Scientist: How does a small helical binder grip a surface where hydrophobic side chains lie among amides, charges and bare glycine backbone? The target is a nuclear transport factor 2 family protein from Cyanophyceae.

Target sequence: MQAEIIDVVNRIGLMADRRDWQACRDVFSDRVETDYTSLNGGQPTSVNADDLINGWKAFFTQTFTTTQHLIGSHVVTITGDRAICLSNFQAHHVYLDTQKGTWTLGGFYEHTLVHTADGWRVNRMKMTWTWEQGTRP

Starting minibinder, 93 residues: MSEIEELREKLREVYRRIAKRYKKDPGNIILFQQAIIIDNVISYIDNPKIIKKFVKSFIEFLESYLKNNGEDDEDIKELYEILKELKEVLKKQ

Computed backbone of the complex, before any changes:
């Protein structure tokens, strides 16, 4: 049960890095709360998962030649049909525009998951940015 | 002014409006993605090998967005029409 939740969380970054957008989409419920406010400010936003993944596909493919998300130090809490997974992350990005070089950031993820008939699915992502190096997009 | 340069100017105008919307709602990851993707298209519009792929993926994103969020977004509708026109211009090259 914990291993399945960790596998689901790891697939978000790994499948985006492998450009397997269907595998990345399959991780999510149909609607997802996104909270990247530590990086961007503002308020958390509820989005359609297809829009989120299609946006990631266009953004990553157009901006970077290579990305690598390393996610680890998972701490899983399960309550009934819901779970929270806390993790560390580091994400490295190599720009298509060679003059921009790279962008690397790190921090924490918090994922909320719900257990469905088809397995665990992510319906909330929170990223807490703590450091970065290079040129932000 | 060439067809490509006219389209670049139209894209810059739409970009300014999308970027302004994002500044007012910076938690909106969809607006963030849209703004960066428009900027990428503008930056690579003169590189036919790169831009054809960018236009294809961006059209797919906008079609999904309009389907899921309704037809009331005039900036996105205008952007979609510009990209369709750009796609046709690129076929001629």
């Amino acid at each position: 049960m914990q291993a399945e939740i960790i596998d689901v969380v790891n697939r978000i970054g790994l499948m985006a890095d492998r450009r397997d957008w269907q595998a990345c989409r399959d991780v999510f419920s149909d609607r997802v709360e996104t909270d990247y406010t530590s990086l961007n400010g503002g308020q958390p936003t509820s989005v359609n998962a297809d829009d989120l993944i299609n946006g990631w596909k266009a953004f990553f493919t157009q901006t970077f030649t290579t990305t690598q998300h390393l996610i680890g130090s998972h701490v899983v809490t399960i309550t009934g049909d819901r779970a929270i997974c806390l993790s560390n992350f580091q994400a490295h990005h190599v720009y298509l525009d060679t003059q921009k070089g790279t962008w690397t950031l790190g921090g924490f993820y918090e994922h909320t998951l719900v257990h469905t008939a088809d397995g665990w699915r992510v319906n909330r992502m929170k990223m807490t940015w703590t450091w970065e190096q290079g040129t932000r997009p | 002014m060439s067809e490509i340069e006219e389209l670049r100017e139209k894209l810059r105008e739409v970009y300014r409006r999308i970027a302004k919307r994002y500044k007012k709602d910076p938690g909106n990851i969809i607006l963030f993605q849209q703004a960066i993707i428009i900027d990428n298209v503008i930056s690579y519009i003169d590189n036919p090998k790169i831009i054809k792929k960018f236009v294809k993926s961006f059209i797919e994103f906008l079609e999904s967005y309009l389907k899921n969020n309704g037809e009331d977004d005039e900036d996105i509708k205008e952007l979609y029409e510009i990209l369709k026109e750009l796609k046709e211009v690129l076929k001629k090259q």

Colleague: The binder lays its second and third helices against the target's helical stretch from Asp50 to Thr63, while a binder loop reaches target Gly41 and Thr45. Every structure and binding outcome here is computed, with nothing measured.

Scientist: Would the Phe54Tyr variant hurt the binder's grip on the target?

Colleague: Yes, it is predicted to weaken binding greatly. Binder Phe54 rests against target Gln62 and hydrogen-bonds to it through the backbone. Tyrosine adds only a hydroxyl, but the variant has no reliable modelled placement, so contacts cannot explain the loss. The starting design remains the incumbent, the best so far, on which the next variant is built.

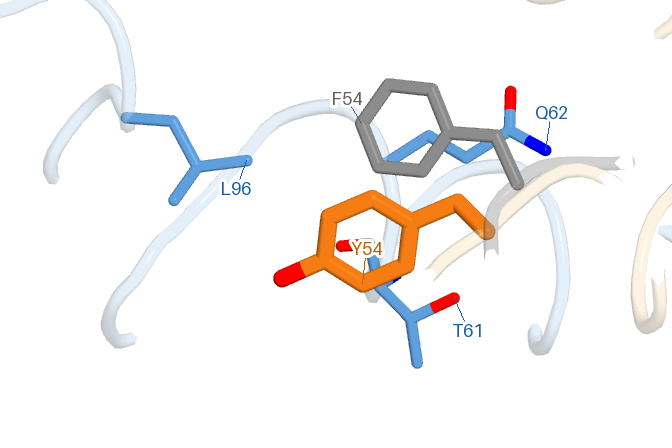
Phe54Tyr near target Thr61, Gln62 and Leu96, with the old side chain gray, the new one orange and target residues blue. Throughout, dashed lines are the polar contacts of just the one model drawn; a bond that most other predictions lack is treated as absent in the text.

Scientist: Is Ile37Glu an improvement or a regression over the incumbent?

Colleague: A predicted regression. Glutamate keeps isoleucine's contacts with target Ala58, Phe59 and Gln62 and adds a hydrogen bond to the Phe59 backbone. However, binder residues 29, 30 and 33 lose contact with target Leu52, Asp51 and Gly55, respectively. A charge in this largely nonpolar patch may unsettle the helix.

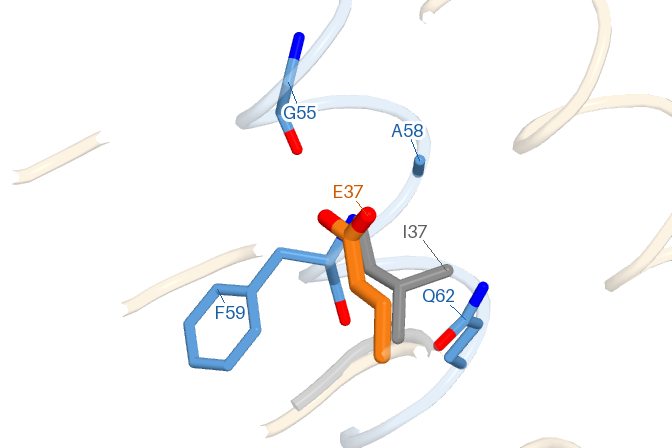
Ile37Glu beside target Gly55, Ala58, Phe59 and Gln62.

Scientist: What happens to binding with Gln33Leu?

Colleague: It is predicted to rise sharply. Glutamine meets only target Gly55, whereas leucine also reaches Trp56 and Phe59. A hydrophobic side chain probably suits the space between glycine and those aromatic rings better than an amide does. Elsewhere, binder Asn40 gains a hydrogen bond to target Gln62, and binder Tyr44 leaves target Leu96. This becomes the incumbent.

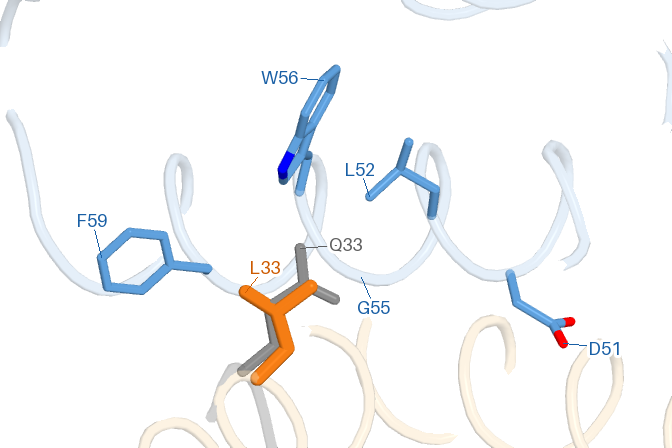
Gln33Leu with target Gly55, Trp56 and Phe59.

Scientist: Would Tyr22Phe/Asn40Thr loosen the grip?

Colleague: Yes, weaker binding is expected. Binder position 22 only grazes the target's Asn40 either way. At the binder's own position 40, threonine keeps the hydrogen bond to target Gln62 but loses the one to Thr63, perhaps for lack of reach. New contacts elsewhere with target Tyr36 and Leu96 do not compensate, though neither swap can be blamed alone.

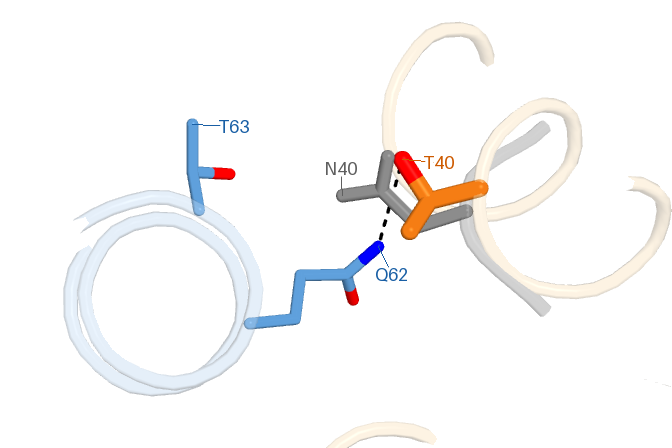
Asn40Thr beside target Gln62 and Thr63.

Scientist: Is Gly27Asn a step forward or back?

Colleague: A step back in predicted binding. Asparagine keeps the backbone hydrogen bond to target Thr45, touches Thr37 and bonds to the Gly41 backbone. Binder Ile29 gains target Tyr36, but binder Pro26 loses target Gly42. The loop may need a shape that glycine adopts more easily.

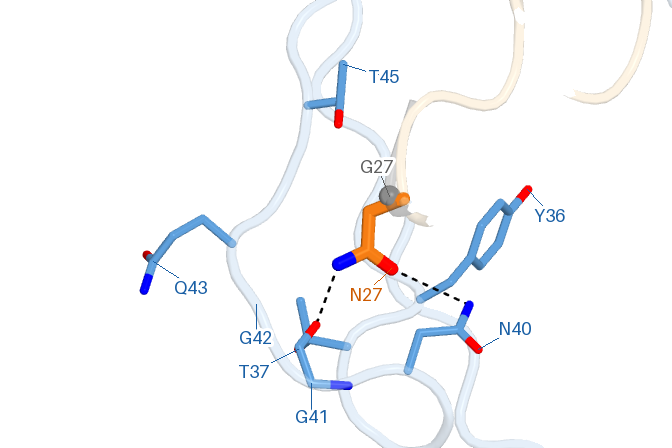
Gly27Asn among target Thr37, Gly41, Gly42 and Thr45.

Scientist: How does binding respond to Phe54Leu/Asn68Lys?

Colleague: It falls steeply in the prediction. Leucine still touches target Gln62 but loses the backbone hydrogen bond, and that glutamine also loses its contact with binder Ile37 and its bond to binder Asn40. Lysine trades hydrogen bonds with target Asn48 and Asp51 for a salt bridge to Asp50. Both polar clusters are disturbed, so either swap could be responsible.

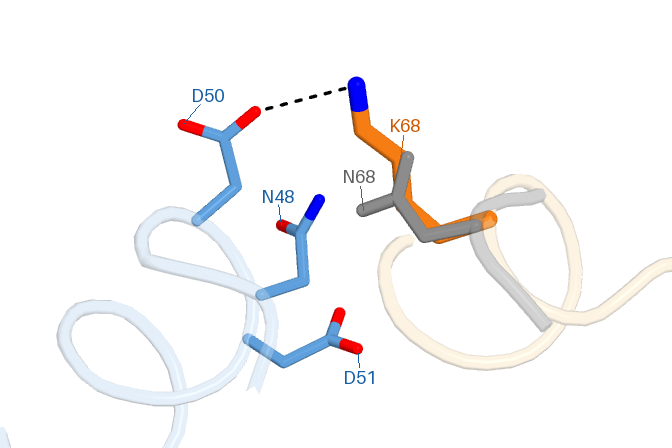
Asn68Lys near target Asn48, Asp50 and Asp51.

Scientist: Would Ile37Val/Ser57Asn hurt the binder's hold?

Colleague: No, it is predicted to improve it. The smaller valine retains target Ala58, Phe59 and Gln62. Asparagine stays against Ala58 and adds a hydrogen bond to target Thr61, while binder Tyr44 regains target Leu96. The amide's longer reach may help, but the swaps' effects cannot be separated. Both join Leu33 in the incumbent.

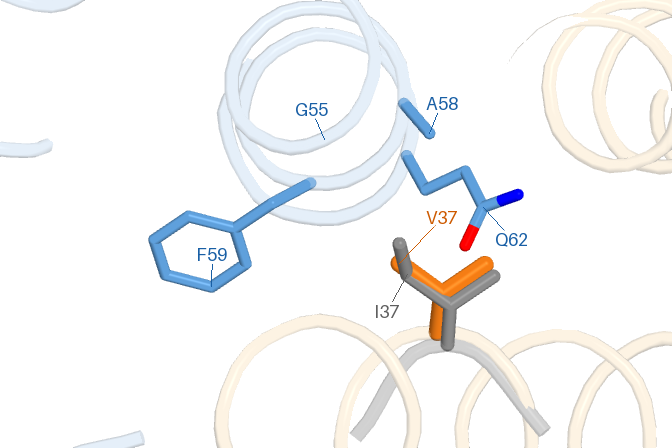
Ile37Val with target Gly55, Ala58, Phe59 and Gln62.

Scientist: Against that incumbent, is Ser64His an improvement or a regression?

Colleague: A regression, as modelled. Serine hydrogen-bonds to target Asp51 and Asn54, while histidine merely leans on Asn54. The bulky ring probably cannot reproduce the small hydroxyl's bonding geometry.

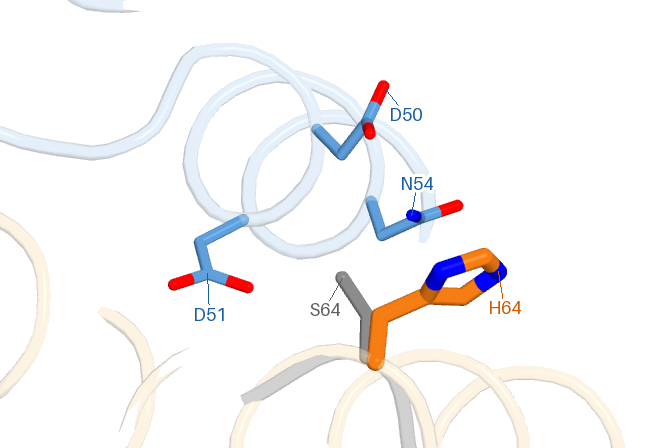
Ser64His beside target Asp50, Asp51 and Asn54.

Scientist: What does Ile36Leu do to binding?

Colleague: It is expected to stay put. Leucine keeps target Phe59 and loses Pro137, while binder Phe61 picks up target Ala58. Either hydrophobic shape seems acceptable, and a tie leaves the incumbent in place.

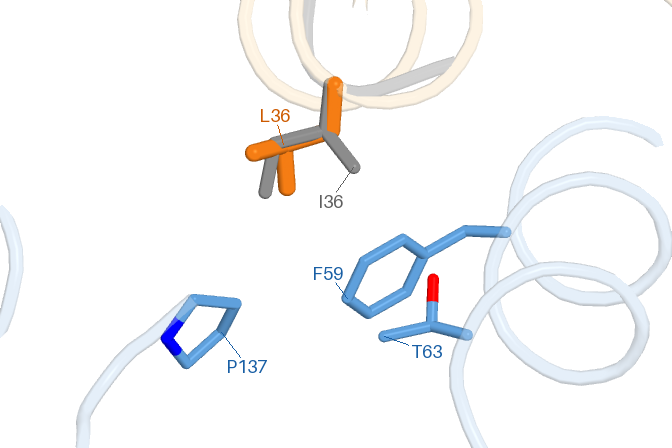
Ile36Leu near target Phe59, Thr63 and Pro137.

Scientist: Would Gly27Glu/Asn68Arg weaken the grip?

Colleague: Yes, severely, according to the prediction. Glutamate touches target Gly42 and Gln43 but forfeits glycine's backbone hydrogen bonds to Gly41 and Thr45, and binder Pro26 loses both target glycines. Arginine keeps a bond to target Asn48 and forms a salt bridge with Asp51, but binder Asn69 loses its bond to that aspartate. The damage could come from either site or both.

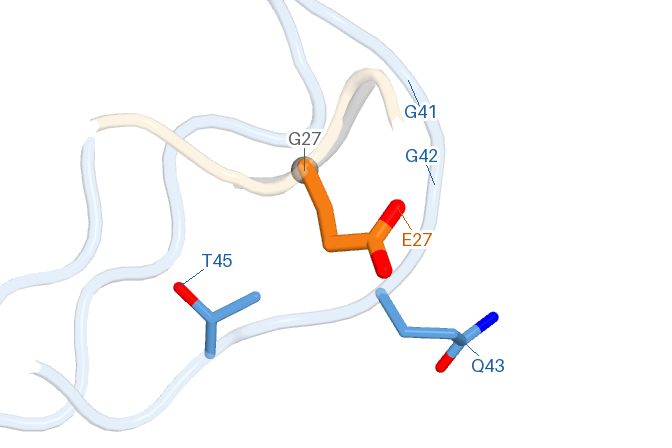
Gly27Glu with target Gly41, Gly42, Gln43 and Thr45.

Scientist: Is Tyr44Arg better or worse than the incumbent?

Colleague: Neither; predicted binding is on par. Tyrosine lies against target Leu96, whereas arginine only brushes Asp97. Binder Phe54 also loses its backbone bond to target Gln62, so neither lost interaction appears essential.

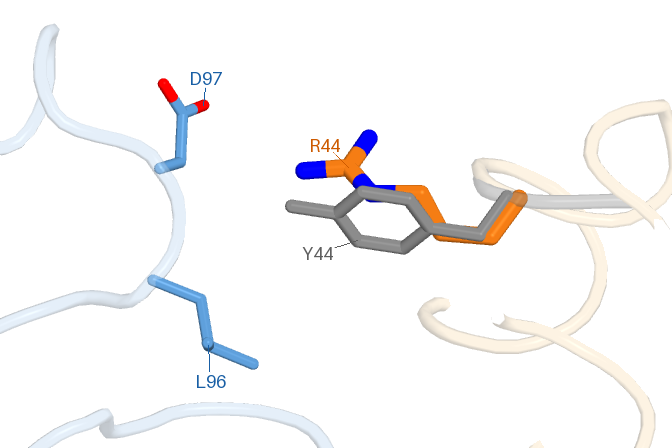
Tyr44Arg near target Leu96 and Asp97.

Scientist: What happens with Asn28Asp?

Colleague: Computed binding stays about level. Both residues only skim target Thr45, so the new charge probably remains in water.

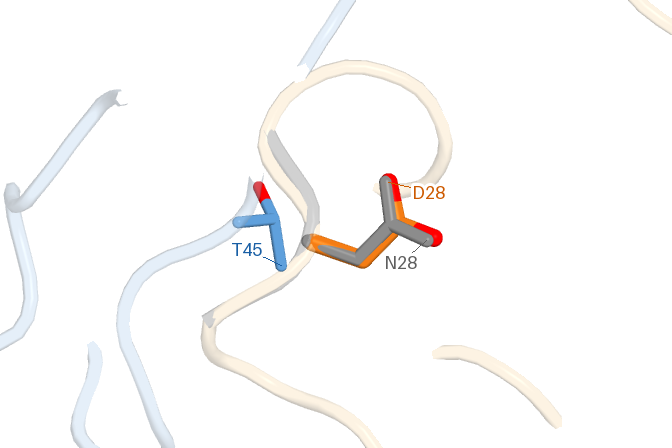
Asn28Asp beside target Thr45.

Scientist: Would Ile50Met cost the binder any grip?

Colleague: No, binding is expected to hold steady. Methionine turns a glancing contact with target Leu96 into a fuller one, which suggests that covering this leucine earns little.

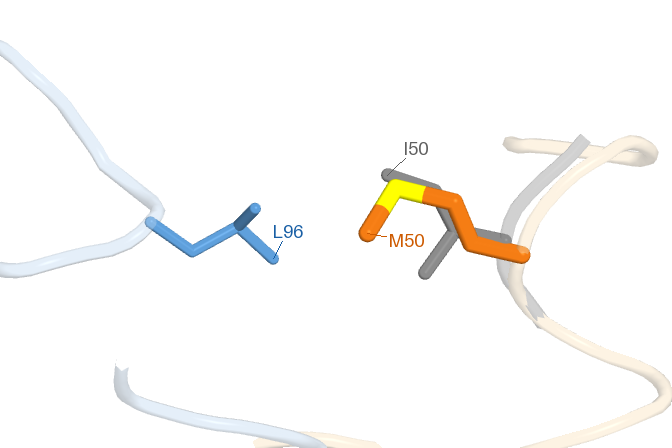
Ile50Met beside target Leu96.

Scientist: Is Glu71Gly a gain or a loss?

Colleague: Neither, in the prediction. This binder loop position makes no lasting contact with the target as either residue.

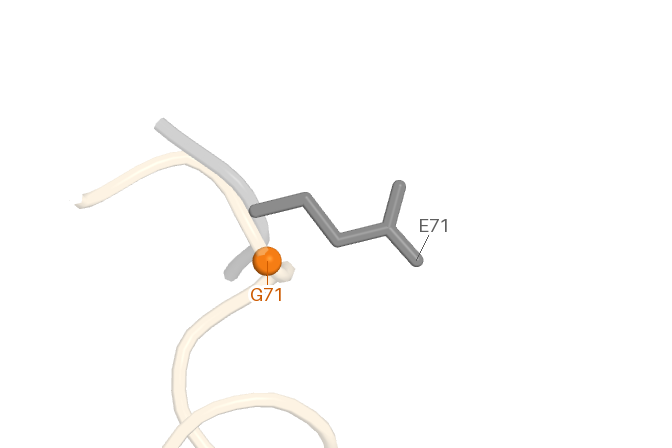
Glu71Gly, with no target residue close enough to draw.

Scientist: Where does binding go with Ile30Leu/Ile36Leu?

Colleague: It is predicted to stay much the same. Position 30 keeps target Val47 and Asp51, and position 36 keeps target Phe59 and Pro137. Binder Phe61 gains target Ala58, while binder Val37 leaves target Gln62 and binder Asn68 loses its bond to target Asn48. Similar size and hydrophobicity may explain the tolerance.

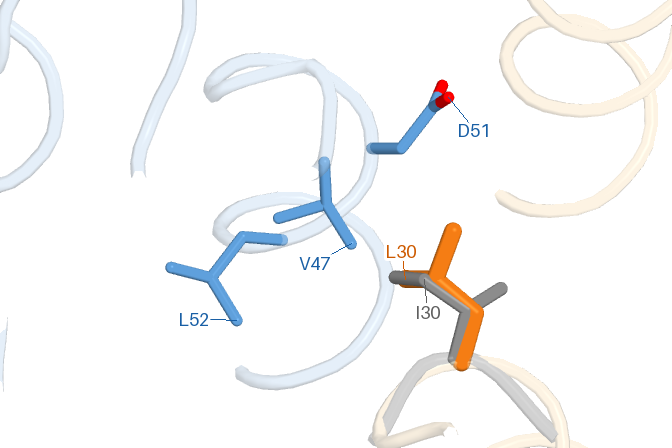
Ile30Leu with target Val47, Asp51 and Leu52.

Scientist: Would Tyr44His hurt binding?

Colleague: No, modelled binding holds steady. Histidine gives up target Leu96 and finds no stable partner, again suggesting that binder position 44 contributes little.

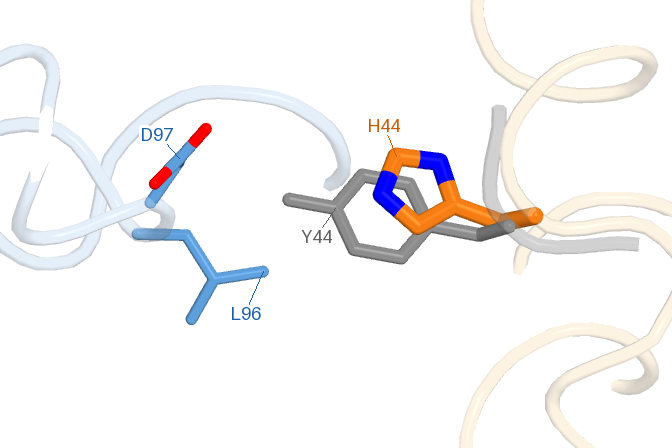
Tyr44His near target Leu96 and Asp97.

Scientist: Is Phe61Ile/Asn69Gln an improvement or a regression?

Colleague: A predicted regression. Isoleucine keeps target Asn54 but trades Gly55 for Ala58, while glutamine preserves the bond to target Asp51. Binder Tyr65 gains contact with that aspartate, but binder Asn57 leaves Ala58, and target Gln62 loses its contact with binder Val37 and its bond to binder Phe54. A flat ring may cover glycine better than a branched chain does, although the glutamine could also matter.

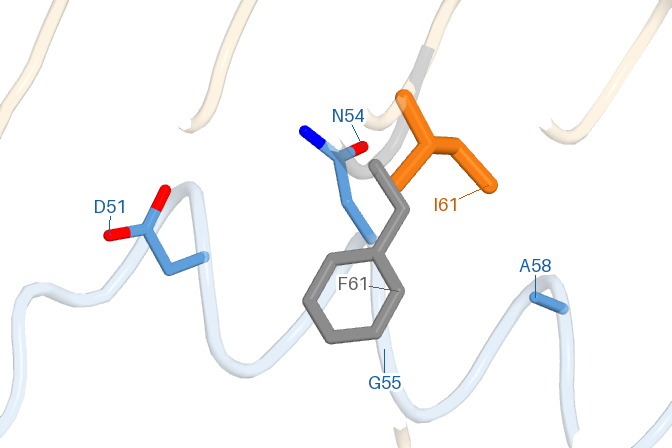
Phe61Ile among target Asp51, Asn54, Gly55 and Ala58.

Scientist: Which design comes out best overall?

Colleague: The one carrying Gln33Leu/Ile37Val/Ser57Asn. It is predicted to bind far better than the start, with a confidently modelled interface.

Its sequence: MSEIEELREKLREVYRRIAKRYKKDPGNIILFLQAIVIDNVISYIDNPKIIKKFVKNFIEFLESYLKNNGEDDEDIKELYEILKELKEVLKKQ

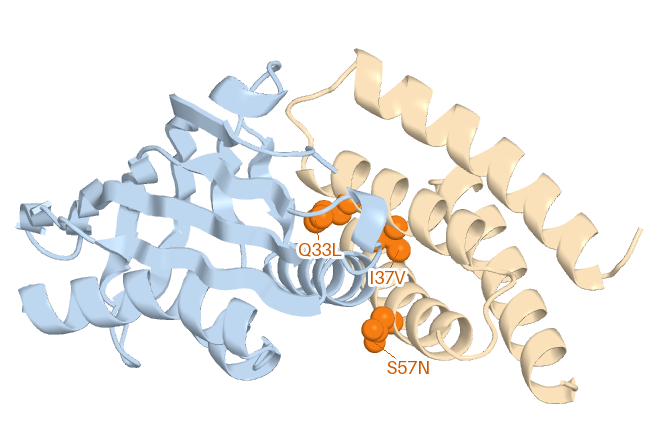
The final complex, with the target pale blue, the binder pale orange and side chains that differ from the start as orange spheres.

Scientist: So what does this target want from a binder?

Colleague: The predictions favor a hydrophobic center bordered by well-fitted hydrogen bonds. The clearest preference is binder Leu33 against target Gly55, Trp56 and Phe59. Aliphatic side chains suit binder positions 30, 36 and 37, and Val37 is favored together with Asn57, which reaches target Thr61.

Around that center, the predictions favor keeping binder Gly27 in the loop, Phe54 beside target Gln62, and the small Ser64 at target Asp51 and Asn54. Binder Asn40, Phe61, Asn68 and Asn69 also look worth keeping, though that evidence comes only from paired swaps. Binder positions 28, 44, 50 and 71 tolerate the changes tried.

In the binder, the predictions argue against glutamate at 37, tyrosine at 54 and added bulk at 27 or 64, and less certainly against long positive side chains at 68. A new hydrogen bond or salt bridge seems a poor bargain here when it displaces neighboring contacts.